Nanobody design against ferrous iron transport protein A

The target was ferrous iron transport protein A (FeoA) from Eubacteriales, a small protein associated with bacterial iron uptake; the sequence used may be one domain of it. The binder was a nanobody of 120 residues. Structures and effects alike were computed by a structure prediction model, and nothing here was measured in the laboratory.

Target sequence: MLKLNECAIGGRYVVDSVQVDEGITRRLEALGVNEGTPVNILNKKGSGSVIIKVRGTRLALGKRLSDGITVREEHGV
Starting nanobody: QVQLQESGGGLVQAGGSLRLSCAASGSILSRATVGWYRQAPGKEREQVAGIGRSGFTGYADSVKGRFTISRDNDTVYLQMNSLKPEDTAVYYCAAYVSYRDSGYRGKRYWGQGTQVTVSS

The predicted pose of the binder on its target:
């Protein structure tokens, strides 16, 4: 299990859990980010923010969100 | 035994270009997630670019638009354009290899590093 902010730039992962407040969780789900969602890591900023690509859309997730999302590495191929 | 080797480092004036190469023993880089990292004296190692198994790429803000990561079979490149003195560092390639029979238990392999020095 990795936190989103521990992921490698250029890597592809699958969301395992979202452990942030309920209101933010609902907003992430509305944007398509929930358990089982594949994400690509576009960038990681010095502030702790992580830029991901989800279903073709870029999302910037701040440090608190990035610390509260766990992912697993998608299998090899 | 996996061994990564960087090459292409050197001394260059600000505004110049260099192309770094990363090669591996065996054929692991064609199917690995590969990243370029750098470490300047007194600083923590940071990832500047990455390329995924499918060819998806990403970059740190400090290099976006100037650096390009690419892969040709088992060789991964970092094209570095518009170099700045702040880019001076030892550059490392790293490959993450995930073994299917062990799930997500992969191993990360590092190269020995190549020095890039950008003079003003």

Residues are numbered sequentially along each chain shown, not by an antibody numbering scheme.

The site on the target combined strand residues (Gly10 to Tyr13, Asn40 to Asn43, Lys45, Lys53, Val71 and Arg72) with nearby loops (Met1, Leu2, Ala8, Ile9, Glu73 and His75 to Val77) and Glu6 from a helix. It therefore offered greasy patches beside charged groups of both signs.

In the starting design, CDR2 of the binder did much of the work. Its Phe56 lay against target Gly10, Asn40, Ile41, Leu42 and Lys53, while Gly52 and Tyr59 made backbone-to-backbone hydrogen bonds with target Gly10 and Leu42. In the framework, binder Gln47 bonded to the backbone of target Ile9, and binder Asp61 paired with target Asn43 and Lys45. In CDR3, binder Tyr96 bonded to target Glu73. This design was the first baseline; each mutant was compared with the baseline of the moment, which changed only when a mutant was predicted to bind better.

1. The first mutant carried F56Y in CDR2 and Y104R in CDR3, and it was predicted to bind far worse, so the baseline stayed. Phe56 had filled a largely greasy patch around target Ile41 and Leu42, while Tyr104 only grazed target Glu73. With both mutations, the binder could no longer be placed reliably. The added hydroxyl of tyrosine may have suited the patch poorly, but Y104R could also have contributed.

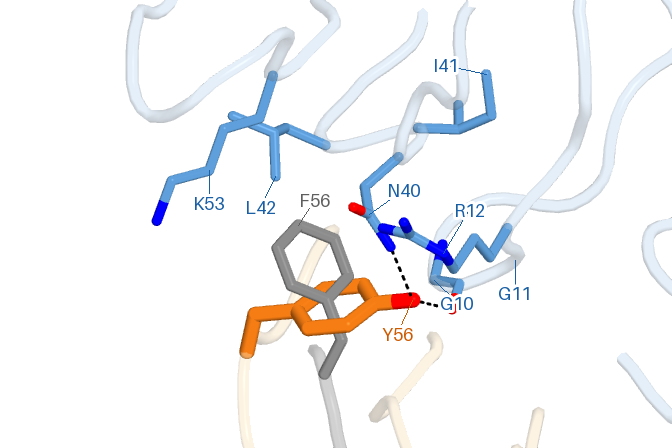
F56Y beside target Asn40, Ile41, Leu42 and Lys53, with the old side chain in gray, the new one in orange and the target's residues in blue. Dashes in these pictures mark polar contacts in a single prediction; the text counts only contacts that most of the models share.

2. R53K in CDR2 and G103H in CDR3 left predicted binding about the same, and the baseline was kept. Binder Arg53 had rested on target Gly76; the new lysine made only light contact there and with target Glu74. Position 103 had no steady contact before or after. Keeping the positive charge at position 53 may explain why so little changed.

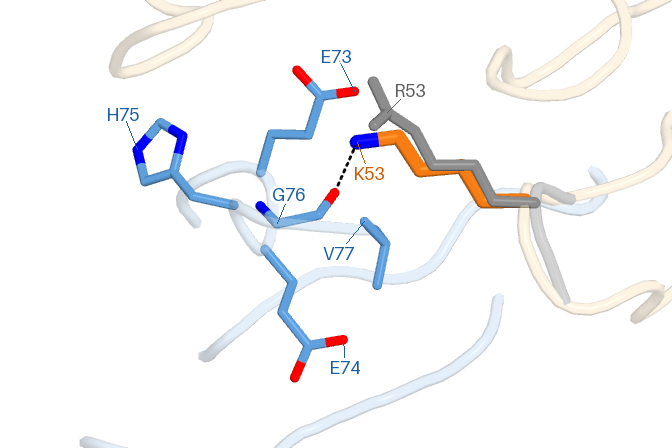
R53K beside target Glu73, Glu74, His75, Gly76 and Val77.

3. The mutant with F56W and Y104G was strongly disfavored by the calculation, leaving the baseline in place. The broad contact of Phe56 with the target strands was replaced by a tryptophan whose position could not be trusted, and the slight touch of Tyr104 on target Glu73 was lost from view too. Tryptophan is aromatic but larger, so it may not have fitted the space, though the two mutations were not separated.

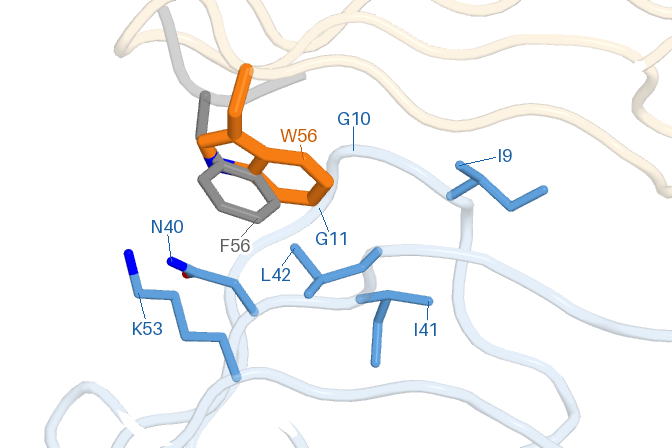
F56W beside target Ile9, Gly10, Asn40, Ile41, Leu42 and Lys53.

4. With F56A and Y104L, predicted binding was far weaker, and the baseline did not change. Alanine is much smaller than phenylalanine and probably left the patch around target Ile41 and Leu42 unfilled. The model gave no dependable placement for this mutant, so its new contacts cannot be read, and Y104L may have shared in the loss.

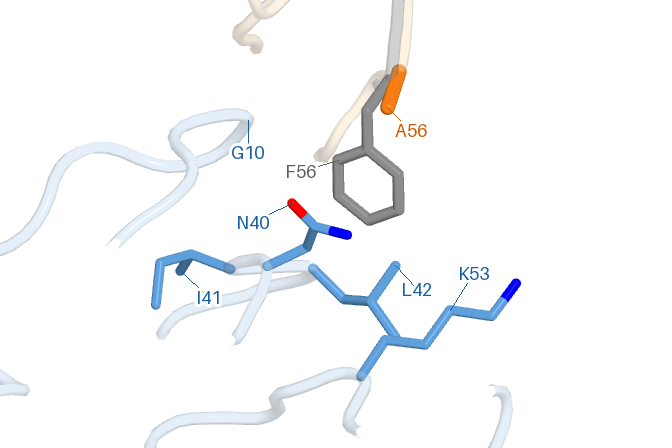
F56A, laid onto the earlier design's pose, beside target Gly10, Asn40, Ile41, Leu42 and Lys53.

5. G50P in CDR2 and S98G in CDR3 made the modelled interaction much weaker, so the baseline was retained. Gly50 had sat lightly against target Ile9 and Gly10, and Ser98 had brushed target Glu73. Neither contact survived in a trustworthy form. Proline is bulkier than glycine and may have crowded the close approach at position 50; the effect of S98G remained unresolved.

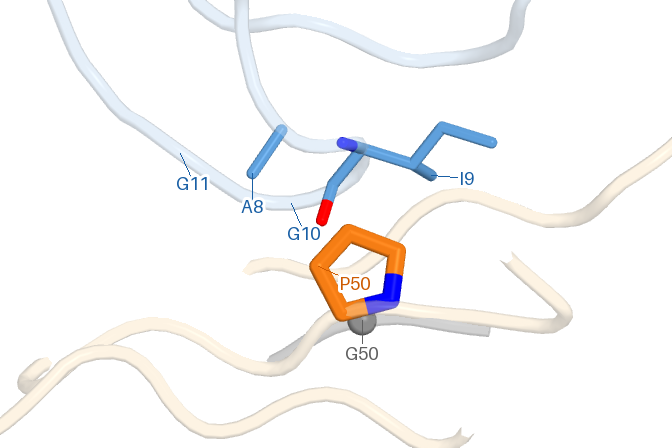
G50P, laid onto the earlier design's pose, beside target Ala8, Ile9, Gly10 and Gly11.

6. F56Y returned, this time with Y104Q, and the mutant was again predicted to bind far worse; the baseline stood. As in the first mutant, the calculation could not settle on a pose once Phe56 was replaced. Two different partners had now given the same result, which fits a poor match between tyrosine and this patch, although position 104 was changed both times.

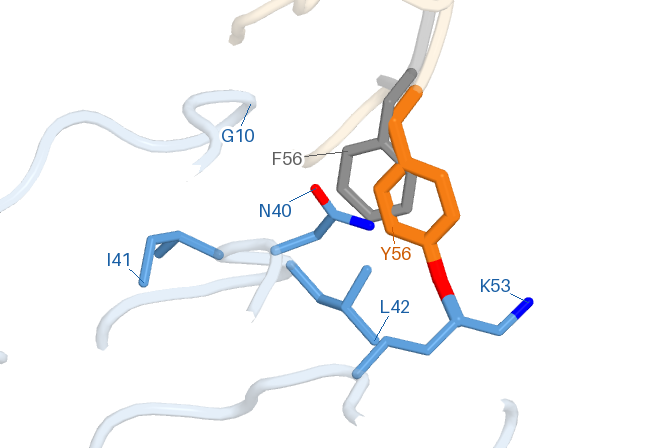
F56Y beside target Gly10, Asn40, Ile41, Leu42 and Lys53.

7. Y96D and Y104L, both in CDR3, were favored by the calculation, and this mutant became the new baseline. The contacts do not explain why. Tyr96 had bonded to and rested on target Glu73, whereas Asp96 only skimmed target Ala8. Leu104 had no steady contact, and binder Arg53 lost its hold on target Gly76. The result did show that Y104L could be tolerated, at least alongside Y96D.

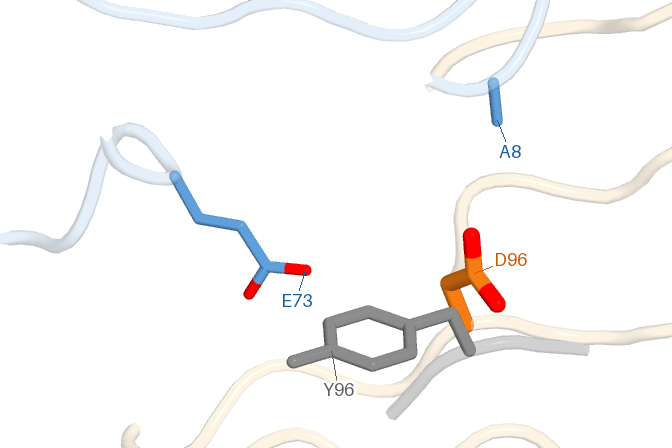
Y96D beside target Ala8 and Glu73.

8. I51D in CDR2 and R100L in CDR3 gave much weaker predicted binding, and the baseline was unchanged. Asp51 kept the light contact that Ile51 had made with target Ile9 and Gly10, while Leu100 gained a contact with target His75 that Arg100 had lacked. That gain did not compensate. A likely reason is that a charged group replaced a greasy one next to target Ile9.

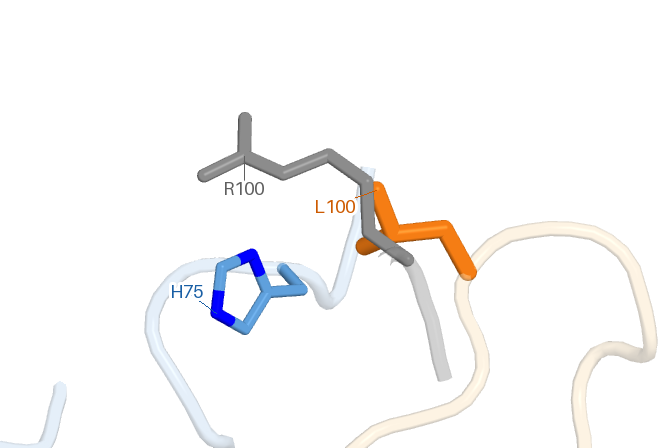
R100L beside target His75, with the old binder laid onto the new pose.

9. S54E in CDR2 and D96Y in CDR3 made predicted binding worse, so the baseline remained. Ser54 had made no steady contact, and Glu54 reached target Arg12 only lightly. Tyr96 recovered its hydrogen bond and packing with target Glu73, yet the mutant still lost ground. The contacts therefore do not account for the result, and neither mutation can be singled out.

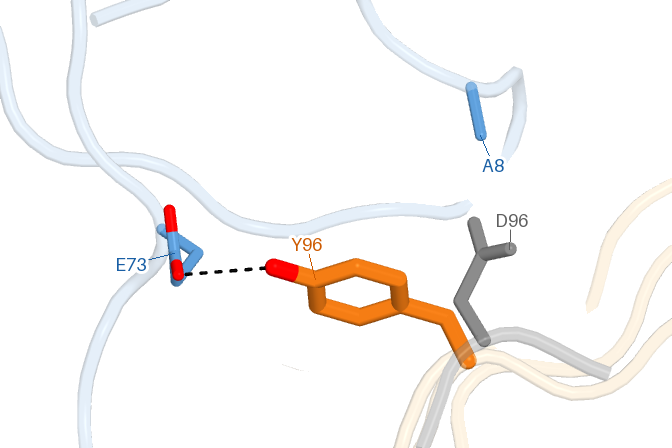
D96Y beside target Ala8 and Glu73.

10. The pair I51V and G52T, neighbors in CDR2, was predicted to bind far worse, and the baseline was kept. Gly52 had held target Gly10 through a backbone-to-backbone hydrogen bond, with Ile51 lightly touching target Ile9 and Gly10. Neither residue could be placed reliably afterward. Threonine's added side chain may have disturbed this tight contact, since I51V was the milder change in size and polarity.

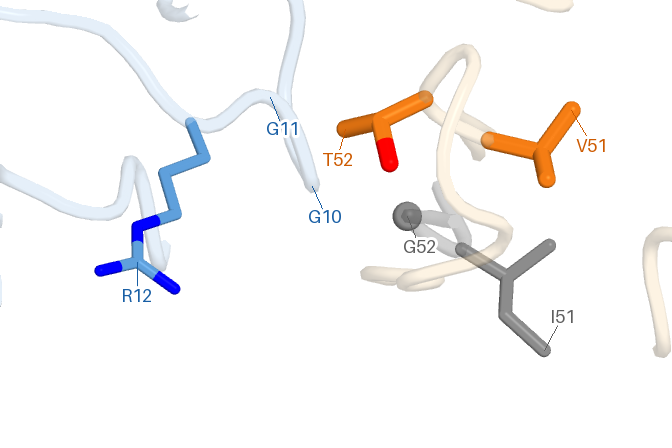
I51V and G52T beside target Gly10, Gly11 and Arg12.

11. G50E and F56L, both in CDR2, were heavily disfavored by the calculation, and the baseline held. Gly50 had sat close to target Ile9 and Gly10, and Phe56 had covered target Gly10, Asn40, Ile41 and Leu42. The pose became unreliable. Leucine is greasy but not aromatic, so greasiness alone may not have been enough at position 56; the bulk and charge of Glu50 offer another possible cause.

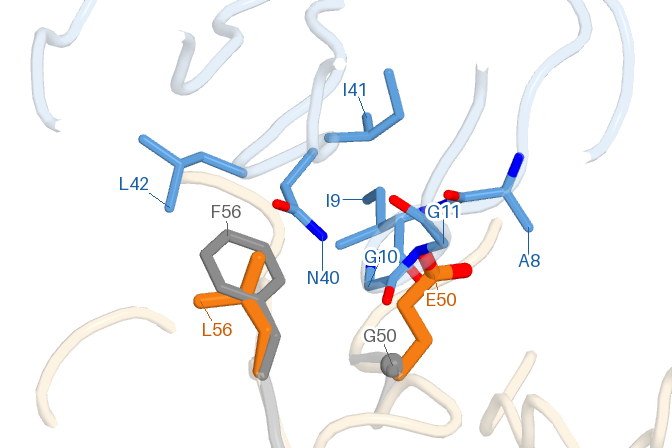
G50E and F56L, laid onto the earlier design's pose, beside target Ile9, Gly10, Asn40, Ile41 and Leu42.

12. S54D in CDR2 and L104Y in CDR3 made the modelled interaction stronger, and this mutant became the new baseline. Asp54 formed a salt bridge with target Arg12 and a hydrogen bond to target Asn40, where Ser54 had done neither. Tyr104 settled against target Met1 and Arg72, while Phe56 lost its contact with target Ile41. Opposite charges at binder Asp54 and target Arg12 probably helped, but L104Y may have contributed as well.

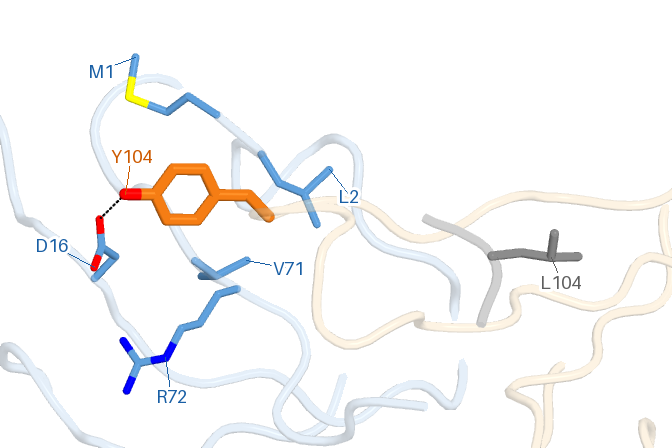
L104Y beside target Met1, Leu2, Asp16, Val71 and Arg72, with the old binder laid onto the new pose.

13. G58R in CDR2 and S98R in CDR3 brought a large drop in predicted binding, and the baseline stayed. Gly58 had fitted closely beside target Ile9, Gly10, Ile41 and Leu42, while Ser98 had bonded to target Glu73 and rested on target His75. No reliable pose remained. Two long, charged side chains in these close-fitting places may simply have been too large.

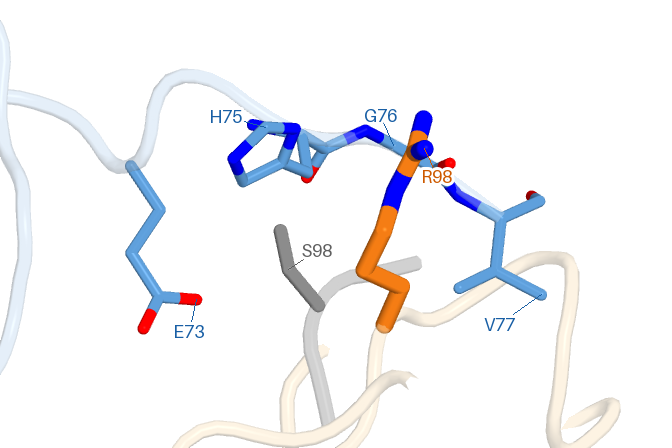
S98R, laid onto the earlier design's pose, beside target Glu73, His75, Gly76 and Val77.

14. T33V in CDR1 and D96Q in CDR3 left predicted binding far weaker, so the baseline was not replaced. Gln96 formed a hydrogen bond to target Glu73, where Asp96 had placed a like charge nearby. Val33, however, kept only a light touch on target Gly11, losing those on target Ala8 and Glu73. Binder Asp54, Ser98 and Tyr104 also lost packing, on target Arg12, Glu73 and Arg72 respectively. These wider losses may have outweighed the new bond.

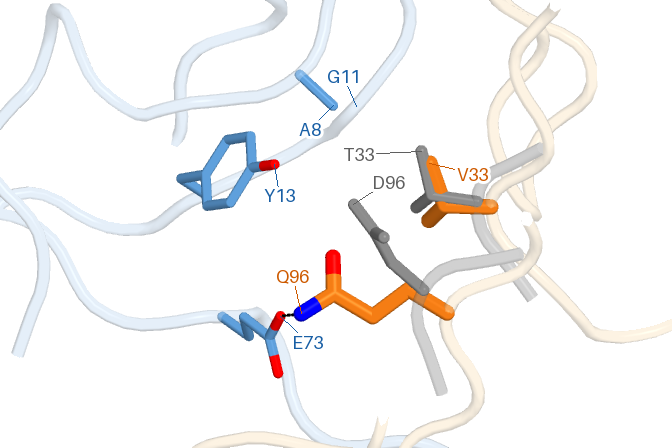
T33V and D96Q beside target Ala8, Gly11, Tyr13 and Glu73.

15. F56H in CDR2 and R100I in CDR3 were predicted to bind far worse, and the baseline stood. His56 kept only target Asn40 from the broader surface that Phe56 had covered. Ile100 gained target His75, but binder Gln47 lost packing on target Ala8 and Ser98 lost packing on target Glu73. Histidine is aromatic but more polar than phenylalanine, which may have made it a weaker filler here.

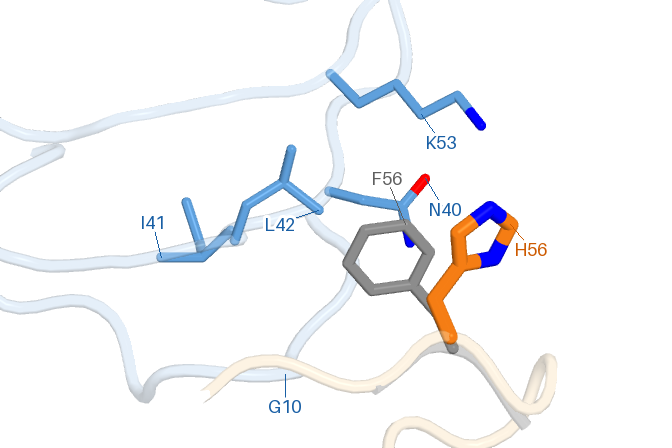
F56H beside target Gly10, Asn40, Ile41, Leu42 and Lys53.

16. G58N and Y59S, adjacent in CDR2, were strongly disfavored by the calculation, and the baseline remained. Asn58 gained a side-chain hydrogen bond to the backbone of target Leu42, but position 59 lost its backbone-to-backbone bond with that same residue. Binder Asp96 and Arg108 gained bonds to target Tyr13 and the backbone of Glu6. Against this, Gly52 lost its bond with target Gly10, and Asp54 lost its bond to target Asn40 and its packing on Arg12. The added bulk at position 58 may have shifted the loop.

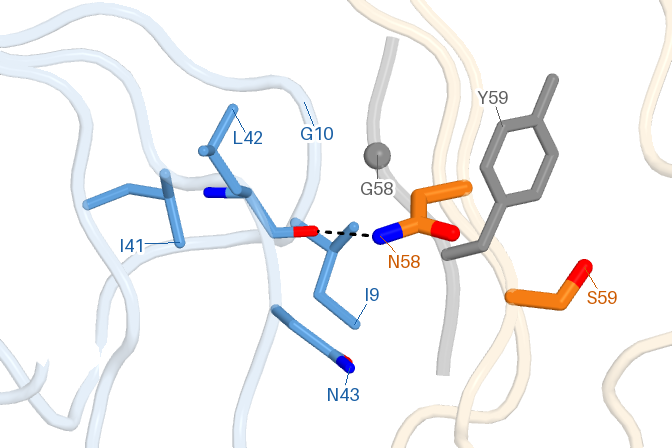
G58N and Y59S beside target Ile9, Gly10, Ile41, Leu42 and Asn43.

17. D54A in CDR2 and R105K in CDR3 were predicted to bind worse, and the baseline was kept. Ala54 lost every steady contact, including the salt bridge with target Arg12. Lys105 only touched target Met1, where Arg105 had formed a salt bridge with target Glu6. Phe56 regained target Ile41 but lost Lys53. Losing two charge pairs probably weakened the modelled interaction, though their shares are unknown.

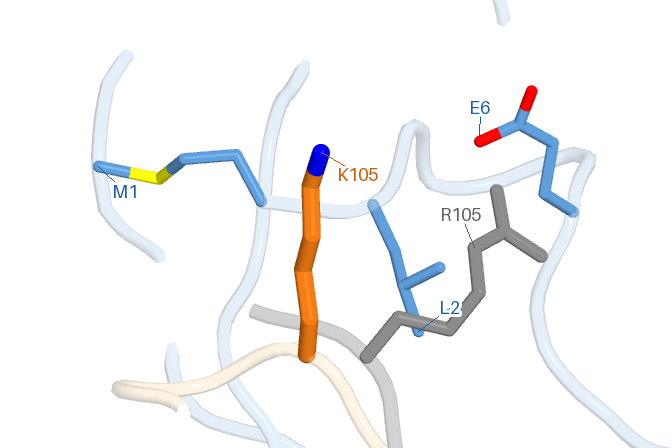
R105K beside target Met1, Leu2 and Glu6.

The overall best was the mutant with S54D and L104Y, built on the one with Y96D. Compared with the starting design, it differed only by S54D and Y96D, because position 104 had returned to tyrosine. It was predicted to bind far better than the start.

Final nanobody: QVQLQESGGGLVQAGGSLRLSCAASGSILSRATVGWYRQAPGKEREQVAGIGRDGFTGYADSVKGRFTISRDNDTVYLQMNSLKPEDTAVYYCAADVSYRDSGYRGKRYWGQGTQVTVSS

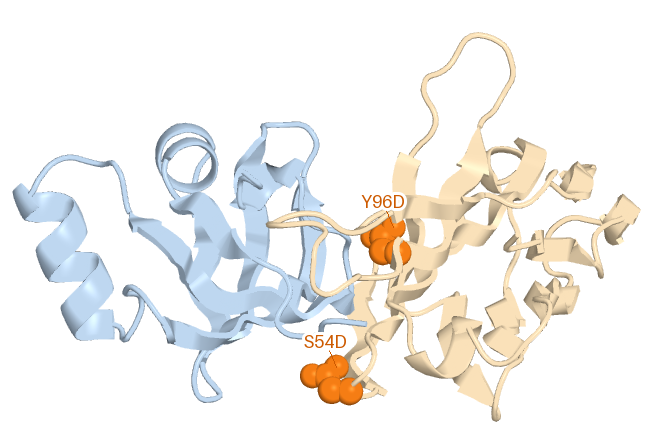
The whole final complex, with the target in pale blue, the binder in pale orange and the side chains that differ from the start as orange spheres.

What this target wants from a binder

The predictions favor a CDR2 that lies close to the target strands. Position 56 wants phenylalanine: tyrosine, tryptophan, alanine, leucine and histidine all fared far worse, though always with a second mutation. Glycine is the safer choice at positions 50, 52 and 58, where every larger residue tried came with a large predicted loss, again in pairs. Tyr59 is worth keeping for its backbone bond to target Leu42.

Charge should be matched to the target. Aspartate at position 54 suits target Arg12 and Asn40, while glutamate made only light contact and alanine none. Arg105 pairs with target Glu6, and Asp61 with target Lys45, although position 61 was never varied. Arginine and lysine appear interchangeable at position 53.

In CDR3, small, polar Ser98 suits target Glu73 and His75, and Tyr104 can rest on target Met1 and Arg72. Aspartate is favored at position 96 despite its like charge near target Glu73, for reasons the contacts do not show. The main things to avoid are bulk at the close-fitting glycines, any replacement of Phe56, and trading established contacts for a single new one.